# Nanobody variants against an archaeal HPr domain-containing protein

The target, an HPr domain-containing protein from Archaea: MAISVRLCSGRTSFEVTTGIKIDLIKASGKLKAKVATRHILLLNYMGVDVSMYPSGRMLIKAQNEESSLKIAGYLLDELGLAEPPKT

The starting nanobody, numbered sequentially along the chain: QVQLVETGGGLVQPGGSLRLSCAASGFNFDLLYAGWARQVPGKGLEWVSYIGLAGRTTYQDSVKGRFTISRDNAKSTVYLQMNSLKPEDTAVYYCATQLGVGRFSPGLASWGQGTQVTVSS

Predicted complex (target, then binder):
Amino acid sequence: MAISVRLCSGRTSFEVTTGIKIDLIKASGKLKAKVATRHILLLNYMGVDVSMYPSGRMLIKAQNEESSLKIAGYLLDELGLAEPPKT
Amino acid sequence: QVQLVETGGGLVQPGGSLRLSCAASGFNFDLLYAGWARQVPGKGLEWVSYIGLAGRTTYQDSVKGRFTISRDNAKSTVYLQMNSLKPEDTAVYYCATQLGVGRFSPGLASWGQGTQVTVSS
């Protein structure tokens, strides 16, 4: 399981390690980002705050582990990064 | 442990249609990528179609326009509608799912036991 819990005062932020390098500038063209740089993408996705990194690491401020995994999976899918390679 | 059961295979004439179903259990299907692969006689396993958590779909070039993947999360089921079937579609079709973190890959996926599709006059 590529997820861990990161507790902040009064809020829980879940760290998801996707293992997929992400071109954040390309990703910002597909997602509505609040901040977009080569080093970090900050966005609110489906009402959930997300920080996305080039390593594929995401910090997701969802209510629980399951919701965080779902948000991460949705984002990878929308970016076209989840699908199997062509054979 | 995700368990996958494929149904809907069979013998069909060229130009016919079949709908494959794959029922998932033992894990929250909402968190799973899903897809179909096939084993054509004398060839290796090849991806046919994929559907992600957000509903993005992909298809092998040889099936585009003829096959449609869909999912029903309430029923924990993924479908493959196969229309305009050709003899070269004859294969064992396998359902595959994977936890939606990272790239969907054969080594990380859970697999069903397969369902035979035979397209023959």
């Amino acid at each position: 399981m590529a997820i861990s819990v990161r507790l902040c005062s009064g809020r829980t932020s879940f760290e998801v390690t996707t293992g997929i390098k992400i071109d954040l500038i390309k990703a910002s063209g597909k997602l509505k980002a609040k901040v977009a740089t080569r080093h970090i993408l900050l966005l609110n996705y489906m009402g959930v705050d997300v920080s996305m990194y080039p390593s594929g690491r995401m910090l997701i401020k969802a209510q629980n582990e399951e919701s965080s995994l779902k948000i991460a999976g949705y984002l990878l899918d929308e970016l076209g990064l989840a699908e199997p390679p062509k054979t | 442990q995700v368990q996958l059961v494929e149904t809907g295979g069979g013998l069909v004439q060229p130009g016919g249609s079949l709908r494959l179903s794959c029922a998932a259990s033992g894990f929250n299907f909402d968190l799973l990528y899903a897809g179909w692969a096939r084993q054509v006689p004398g060839k290796g396993l090849e991806w046919v179609s994929y559907i992600g958590l957000a509903g993005r779909t992909t298809y092998q070039d040889s099936v585009k326009g003829r096959f449609t993947i869909s999912r029903d999360n309430a029923k924990s089921t993924v479908y493959l509608q196969m229309n305009s079937l050709k003899p070269e579609d004859t294969a064992v079709y396998y359902c595959a799912t994977q936890l939606g973190v990272g790239r969907f890959s054969p080594g990380l996926a859970s697999w069903g036991q397969g369902t035979q599709v035979t397209v023959s006059s």

All structures and effects on binding are a prediction model's presumably reasonable guesses, and none has been measured.

## 1. R56Q/G102V/F104T

R56Q/G102V/F104T scores far below the starting design. In that design, R56 of CDR2 forms a salt bridge with target E83, while in CDR3 G102 grazes the target and F104 rests on target P84. Glutamine removes the charge, and valine and threonine add branching close to the backbone. The variant cannot be placed reliably, so which change matters is unclear.

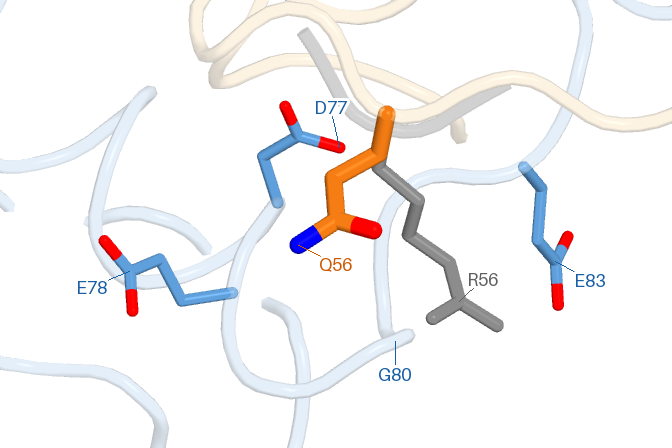
R56Q near target D77, E78, G80 and E83, with the old side chain gray, the new one orange and target residues blue. Dashes in these pictures mark polar contacts in a single prediction; a bond that most other predictions lack is treated as absent in the text.

## 2. G100P/G102T

Predicted affinity falls steeply with G100P/G102T. Both CDR3 glycines lie close to the target, G100 by its helical residues L69, A72 and G73, and G102 by its T18, I20, L76 and A82. Proline and threonine may restrict a backbone shape the loop needs, though there is no dependable complex to inspect.

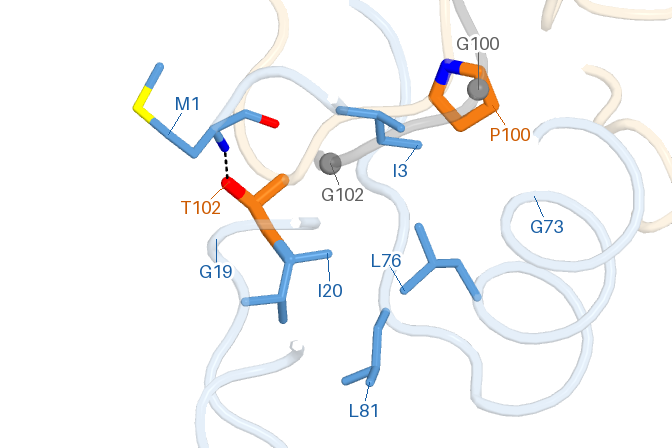
G100P/G102T with target M1, I3, G19, I20, G73, L76 and L81.

## 3. Y50E/R56H

With Y50E/R56H, the modelled interface deteriorates sharply. Binder Y50 hydrogen-bonds to target D77 and covers A82, E83 and P84. Glutamate keeps only the P84 packing and puts a negative charge beside E83. Binder H56 finds a hydrogen bond to target E78 but gives up the E83 salt bridge. Together they probably make CDR2 too negative for this acidic patch.

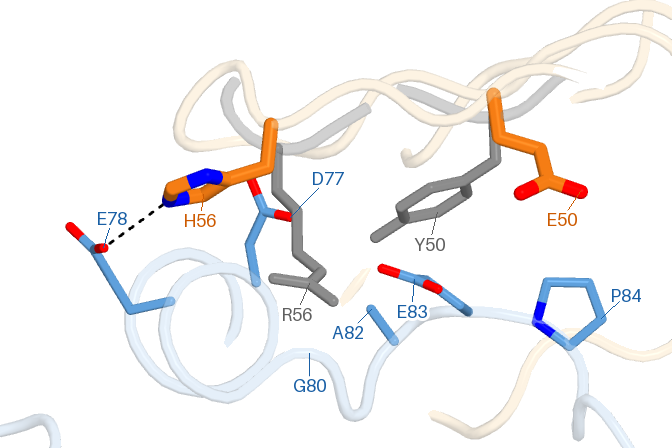
Y50E/R56H with target D77, E78, G80, A82, E83 and P84.

## 4. L31D/Y33W/G100Y

L31D/Y33W/G100Y is computed to be highly unfavorable, and no convincing binding mode emerges. In the starting CDR1, L31 lies against target E66 and K70, and Y33 against A82. Aspartate swaps a nonpolar contact for an acid near target E66, while the two larger side chains could crowd the interface.

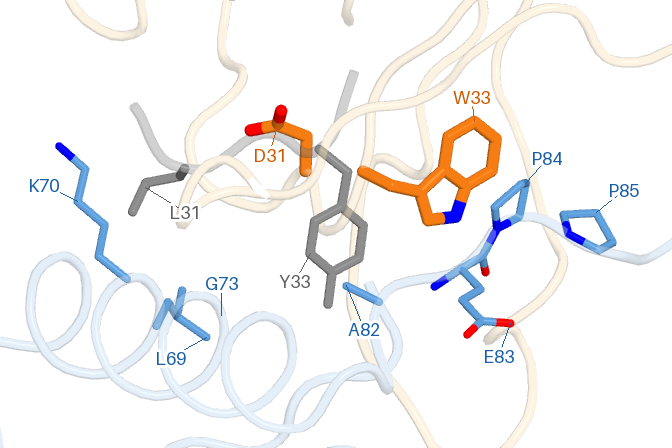
Y33W and L31D with target L69, K70, G73, A82, E83, P84 and P85.

## 5. G52R/G102Y/F104M

G52R/G102Y/F104M scores far below the start. There are new contacts: binder R52 pairs with target E83, and Y102 hydrogen-bonds to the backbone of target A2. However, binder Y50 and L53 lose their hydrogen bonds to target D77, and M104 lacks the backbone bond that F104 makes to target A82. The bulk replacing the glycines may push both loops out of position.

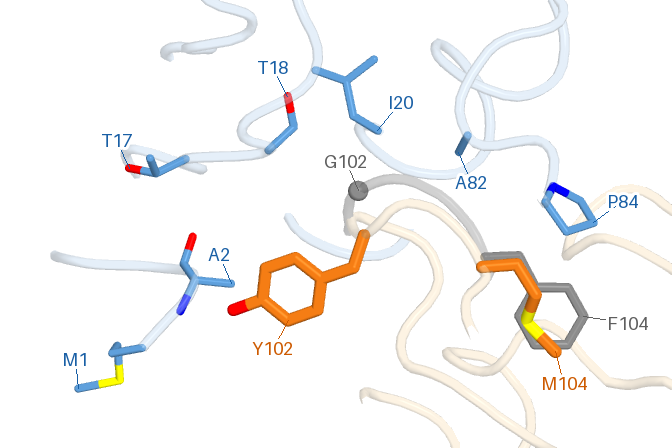
G102Y/F104M with target M1, A2, T17, T18, I20, A82 and P84.

## 6. D30W/R56K/G102Q

Predicted affinity falls for D30W/R56K/G102Q. Tryptophan trades the salt bridge between binder D30 and target K70 for packing against E66 and K70. Binder K56 still pairs with target E83 but lacks the backbone hydrogen bond to D77. In CDR3, Q102 reaches target I3, while R103 lets go of target E83 and P85. The added packing apparently cannot repay the lost polar contacts.

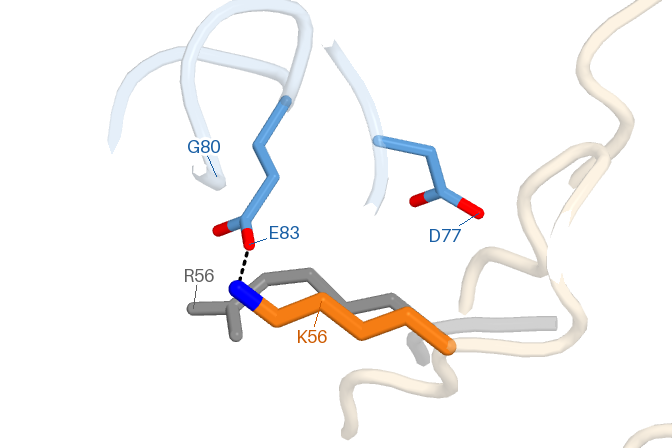
R56K with target D77, G80 and E83.

## 7. L53F/R56G/G102W

L53F/R56G/G102W is strongly unfavorable in the prediction, which leaves the nanobody's position uncertain. Binder L53 normally fits against G73 and Y74 on the target helix, where a rigid ring may sit less easily. Glycine removes the side chain that pairs with target E83, and tryptophan may be too large at binder position 102.

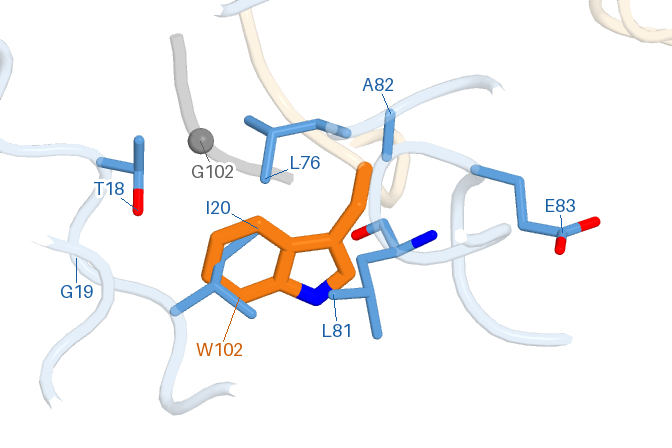
G102W, laid onto the earlier design's pose, with target T18, G19, I20, L76, L81, A82 and E83.

## 8. D30L/A54K/R56K

The modelled interface deteriorates greatly with D30L/A54K/R56K. Binder K54 gains a salt bridge to target E78 and a hydrogen bond to Y45. Against that, L30 abandons target K70, and binder positions 55 and 56 lose their backbone hydrogen bonds to D77. Extra positive charge seems a poor substitute for the close fit of CDR2 around that carboxylate.

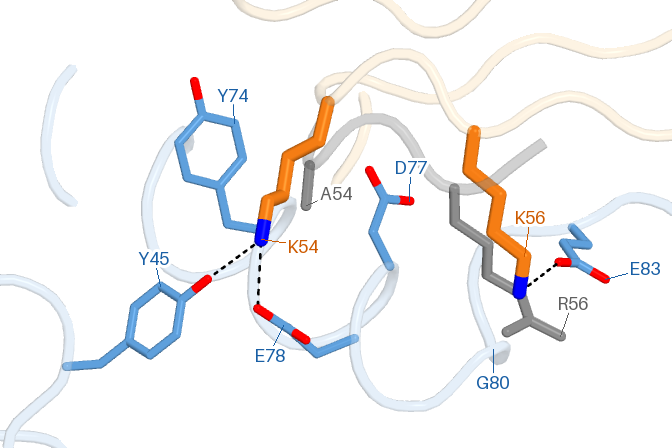
A54K/R56K with target Y45, Y74, D77, E78, G80 and E83.

## 9. N28Y/Y33F/T58Y

N28Y/Y33F/T58Y scores far below the starting nanobody, still the best design so far. Binder N28 hydrogen-bonds to target E66 and T58 touches target E83, and both become much larger rings, while binder position 33 loses its hydroxyl. Without a trustworthy complex, these effects cannot be separated.

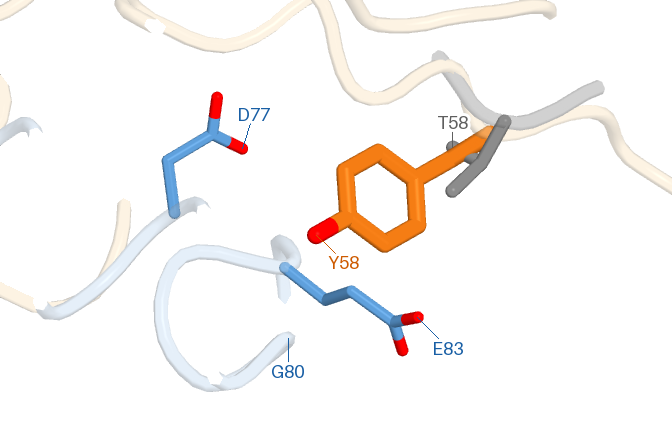
T58Y with target D77, G80 and E83.

## 10. G102K/F104M/G107S

Predicted affinity rises with G102K/F104M/G107S, and all three mutations are carried forward. Where glycine only brushes the surface, K102 hydrogen-bonds to the backbone of target T18, plausibly because a slender chain can deliver a donor without crowding. M104 preserves phenylalanine's backbone bond to target A82 and its contact with P84, while S107 makes no lasting contact. Binder Y33 also gains target G73, and R103 gains L81. Lysine is the tempting explanation, but it is not tested alone.

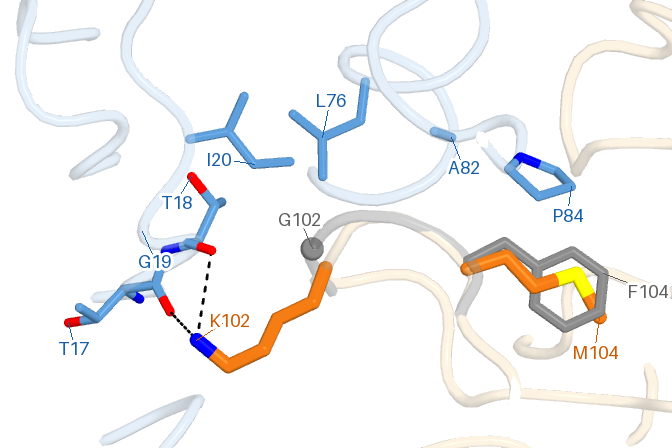
G102K/F104M with target T17, T18, G19, I20, L76, A82 and P84.

## 11. L31M/Y33H/R56Q

L31M/Y33H/R56Q scores above variant 10 and becomes the best design so far. Binder M31 covers target E66, L69 and K70 just as leucine does. The smaller H33 keeps target A82 but leaves G73, and Q56 holds the backbone bond to target D77 without the E83 salt bridge. Hydrogen bonds from binder Y50 to D77 and from G100 to G73 also disappear. Although binder V101 gains target L69, the contacts do not explain the improvement.

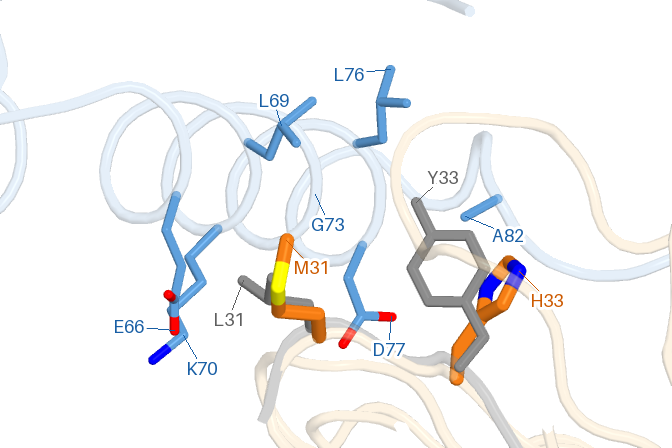
L31M/Y33H with target E66, L69, K70, G73, L76, D77 and A82.

## 12. G52D/L53N/G55A

Compared with variant 11, G52D/L53N/G55A is computed to be very unfavorable, with no credible docking. All three sit in the CDR2 turn that cradles target D77. Aspartate would bring a like charge beside it, asparagine would weaken the nonpolar contact with target G73 and Y74, and alanine may strain a turn built around glycine.

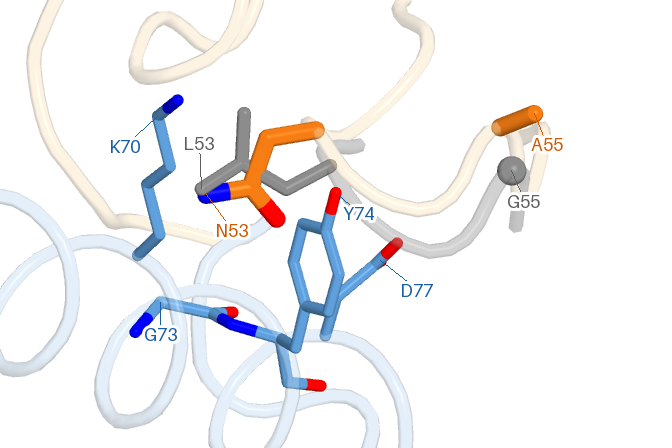
L53N/G55A, laid onto the earlier design's pose, with target K70, G73, Y74 and D77.

## 13. N28S/Y50K/Y59R

N28S/Y50K/Y59R brings a large fall in predicted affinity, and the complex is poorly defined. Serine may be too short to keep the hydrogen bond from binder N28 to target E66. Lysine offers charge but lacks the flat face that Y50 lays across target A82, E83 and P84. Binder Y59 has no persistent contact to lose.

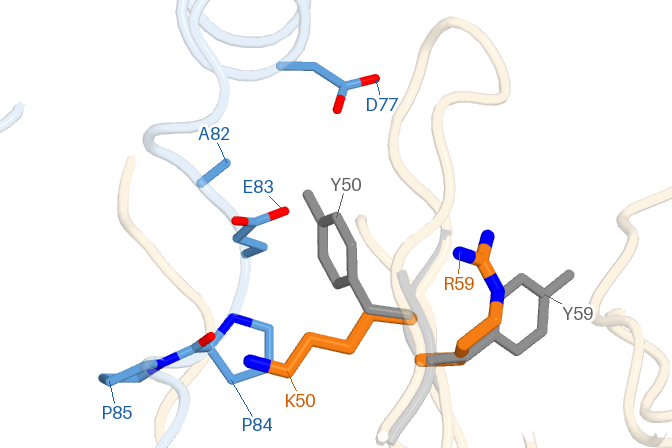
Y50K/Y59R, laid onto the earlier design's pose, with target D77, A82, E83, P84 and P85.

## 14. M31L/Q56R

The modelled interface improves with M31L/Q56R, two reversions that are both kept. L31 meets the same target residues as methionine, whereas R56 recovers target G80 and the E83 salt bridge, making it the likelier contributor. Binder A54 also shifts from target E78 to Y74. This design differs from variant 10 only by Y33H, so histidine itself appears favorable, for reasons the contacts leave open.

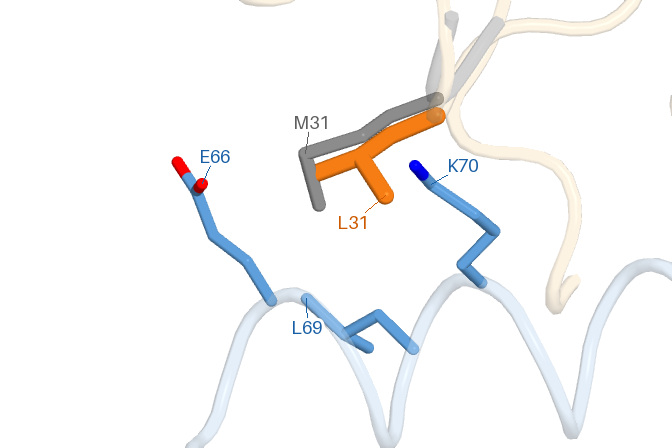
M31L with target E66, L69 and K70.

## 15. L53V/K102L/R103S

L53V/K102L/R103S scores far below variant 14. Valine retains leucine's contacts, so suspicion falls on CDR3. L102 cannot make lysine's hydrogen bond to target T18. S103 touches target A82 but loses arginine's bonds to the backbone of L81 and E83, along with its contact with P85. Both binder positions seem to need long hydrogen-bond donors.

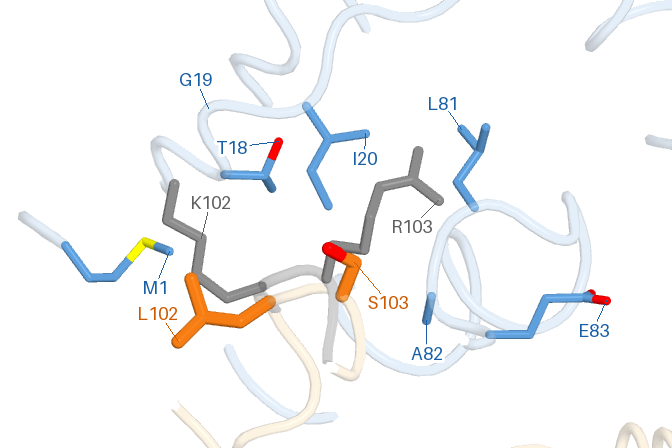
K102L/R103S with target M1, T18, G19, I20, L81, A82 and E83.

## 16. G52F/G55F

Predicted affinity falls a long way with G52F/G55F. Binder F52 spreads over target D77, A82 and E83, apparently displacing Y50 from the latter two. F55 makes no stable contact, and the backbone bonds from binder positions 53 and 55 to D77 are gone. As in variant 5, enlarging position 52 accompanies a looser grip on that aspartate.

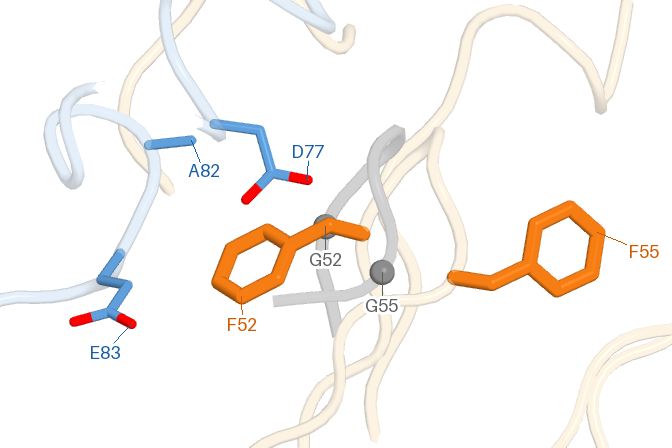
G52F/G55F with target D77, A82 and E83.

## 17. L53M/G100R/R103F

With L53M/G100R/R103F, the modelled interface deteriorates severely. M53 keeps leucine's contacts and adds target K70, while R100 merely skims target I3 and L69. F103 bonds through its backbone to target A82 and touches P84, but cannot replace arginine's bonds to L81 and E83. Binder D30, T58 and V101 also lose contacts, suggesting a shift across all three loops.

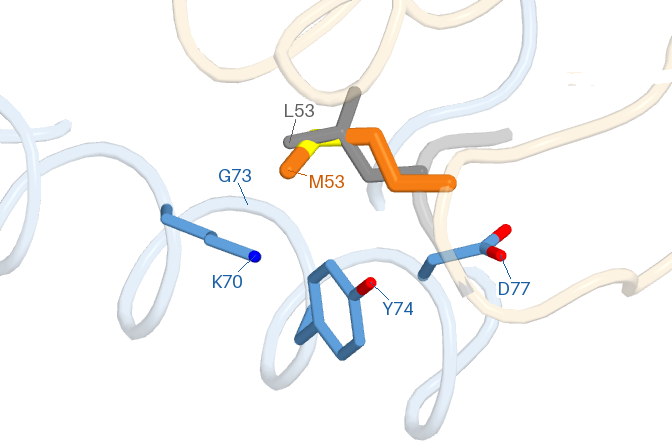
L53M with target K70, G73, Y74 and D77.

## 18. L31V/Y50M/R103L

L31V/Y50M/R103L is computed to be much less favorable than the best design so far. The shorter V31 reaches only target K70, M50 loses target A82, and L103 exchanges arginine's hydrogen bonds for contact with target I20. Binder K102 and M104 also lose their bonds to target T18 and A82, so R103 may help hold its neighbors in place.

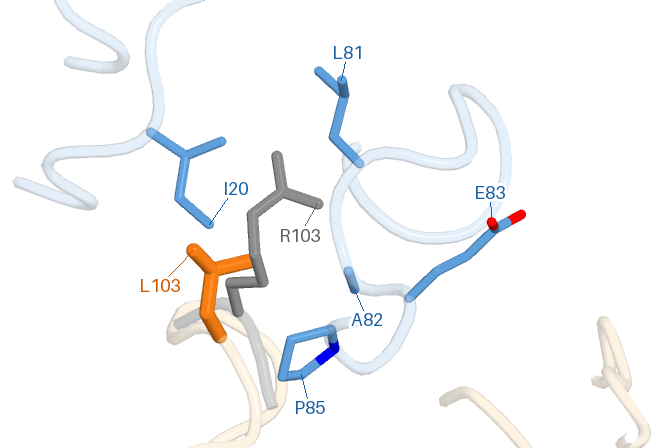
R103L with target I20, L81, A82, E83 and P85.

## What the predictions favor

The best design overall is variant 14, which carries Y33H/G102K/F104M/G107S and scores far above the start, with a confidently predicted interface.

Its sequence: QVQLVETGGGLVQPGGSLRLSCAASGFNFDLLHAGWARQVPGKGLEWVSYIGLAGRTTYQDSVKGRFTISRDNAKSTVYLQMNSLKPEDTAVYYCATQLGVKRMSPSLASWGQGTQVTVSS

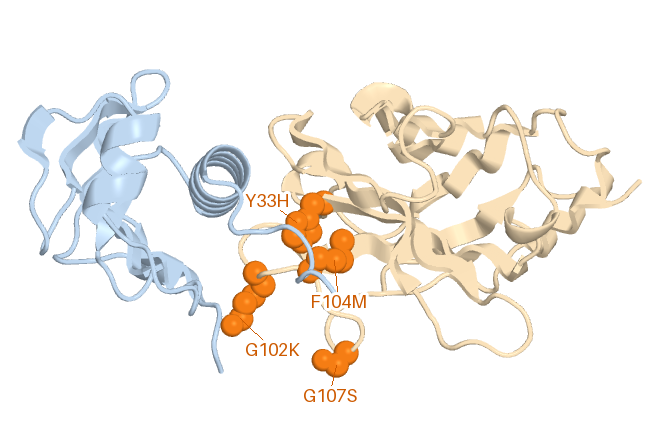
The whole final complex, with the target pale blue, the binder pale orange and side chains that differ from the start as orange spheres.

The predictions favor a compact CDR2 turn whose backbone, from binder positions 53 to 56, hydrogen-bonds to target D77. That goes with glycines at 52 and 55, an aromatic Y50 across target A82 to P84, and preferably R56 to pair with target E83.

In CDR3, they favor a glycine at 100, a nonpolar V101 against target V16, L69 and A72, and long donors at 102 and 103 that reach the target's backbone. M104 supplies packing on target P84 while its backbone bonds to A82. In CDR1, the preferred set is N28 and D30 as polar partners for target E66 and K70, leucine at 31 and histidine at 33.

They disfavor acids near target D77 and E83, bulk at binder positions 52, 55 and 100, branched or aromatic residues at 102, and short or nonpolar ones at 103. Since the mutations come in groups, most of these preferences are inferences. The recurring pattern is that variants gaining side-chain contacts at the cost of the backbone hydrogen bonds to target D77 have lower predicted affinity.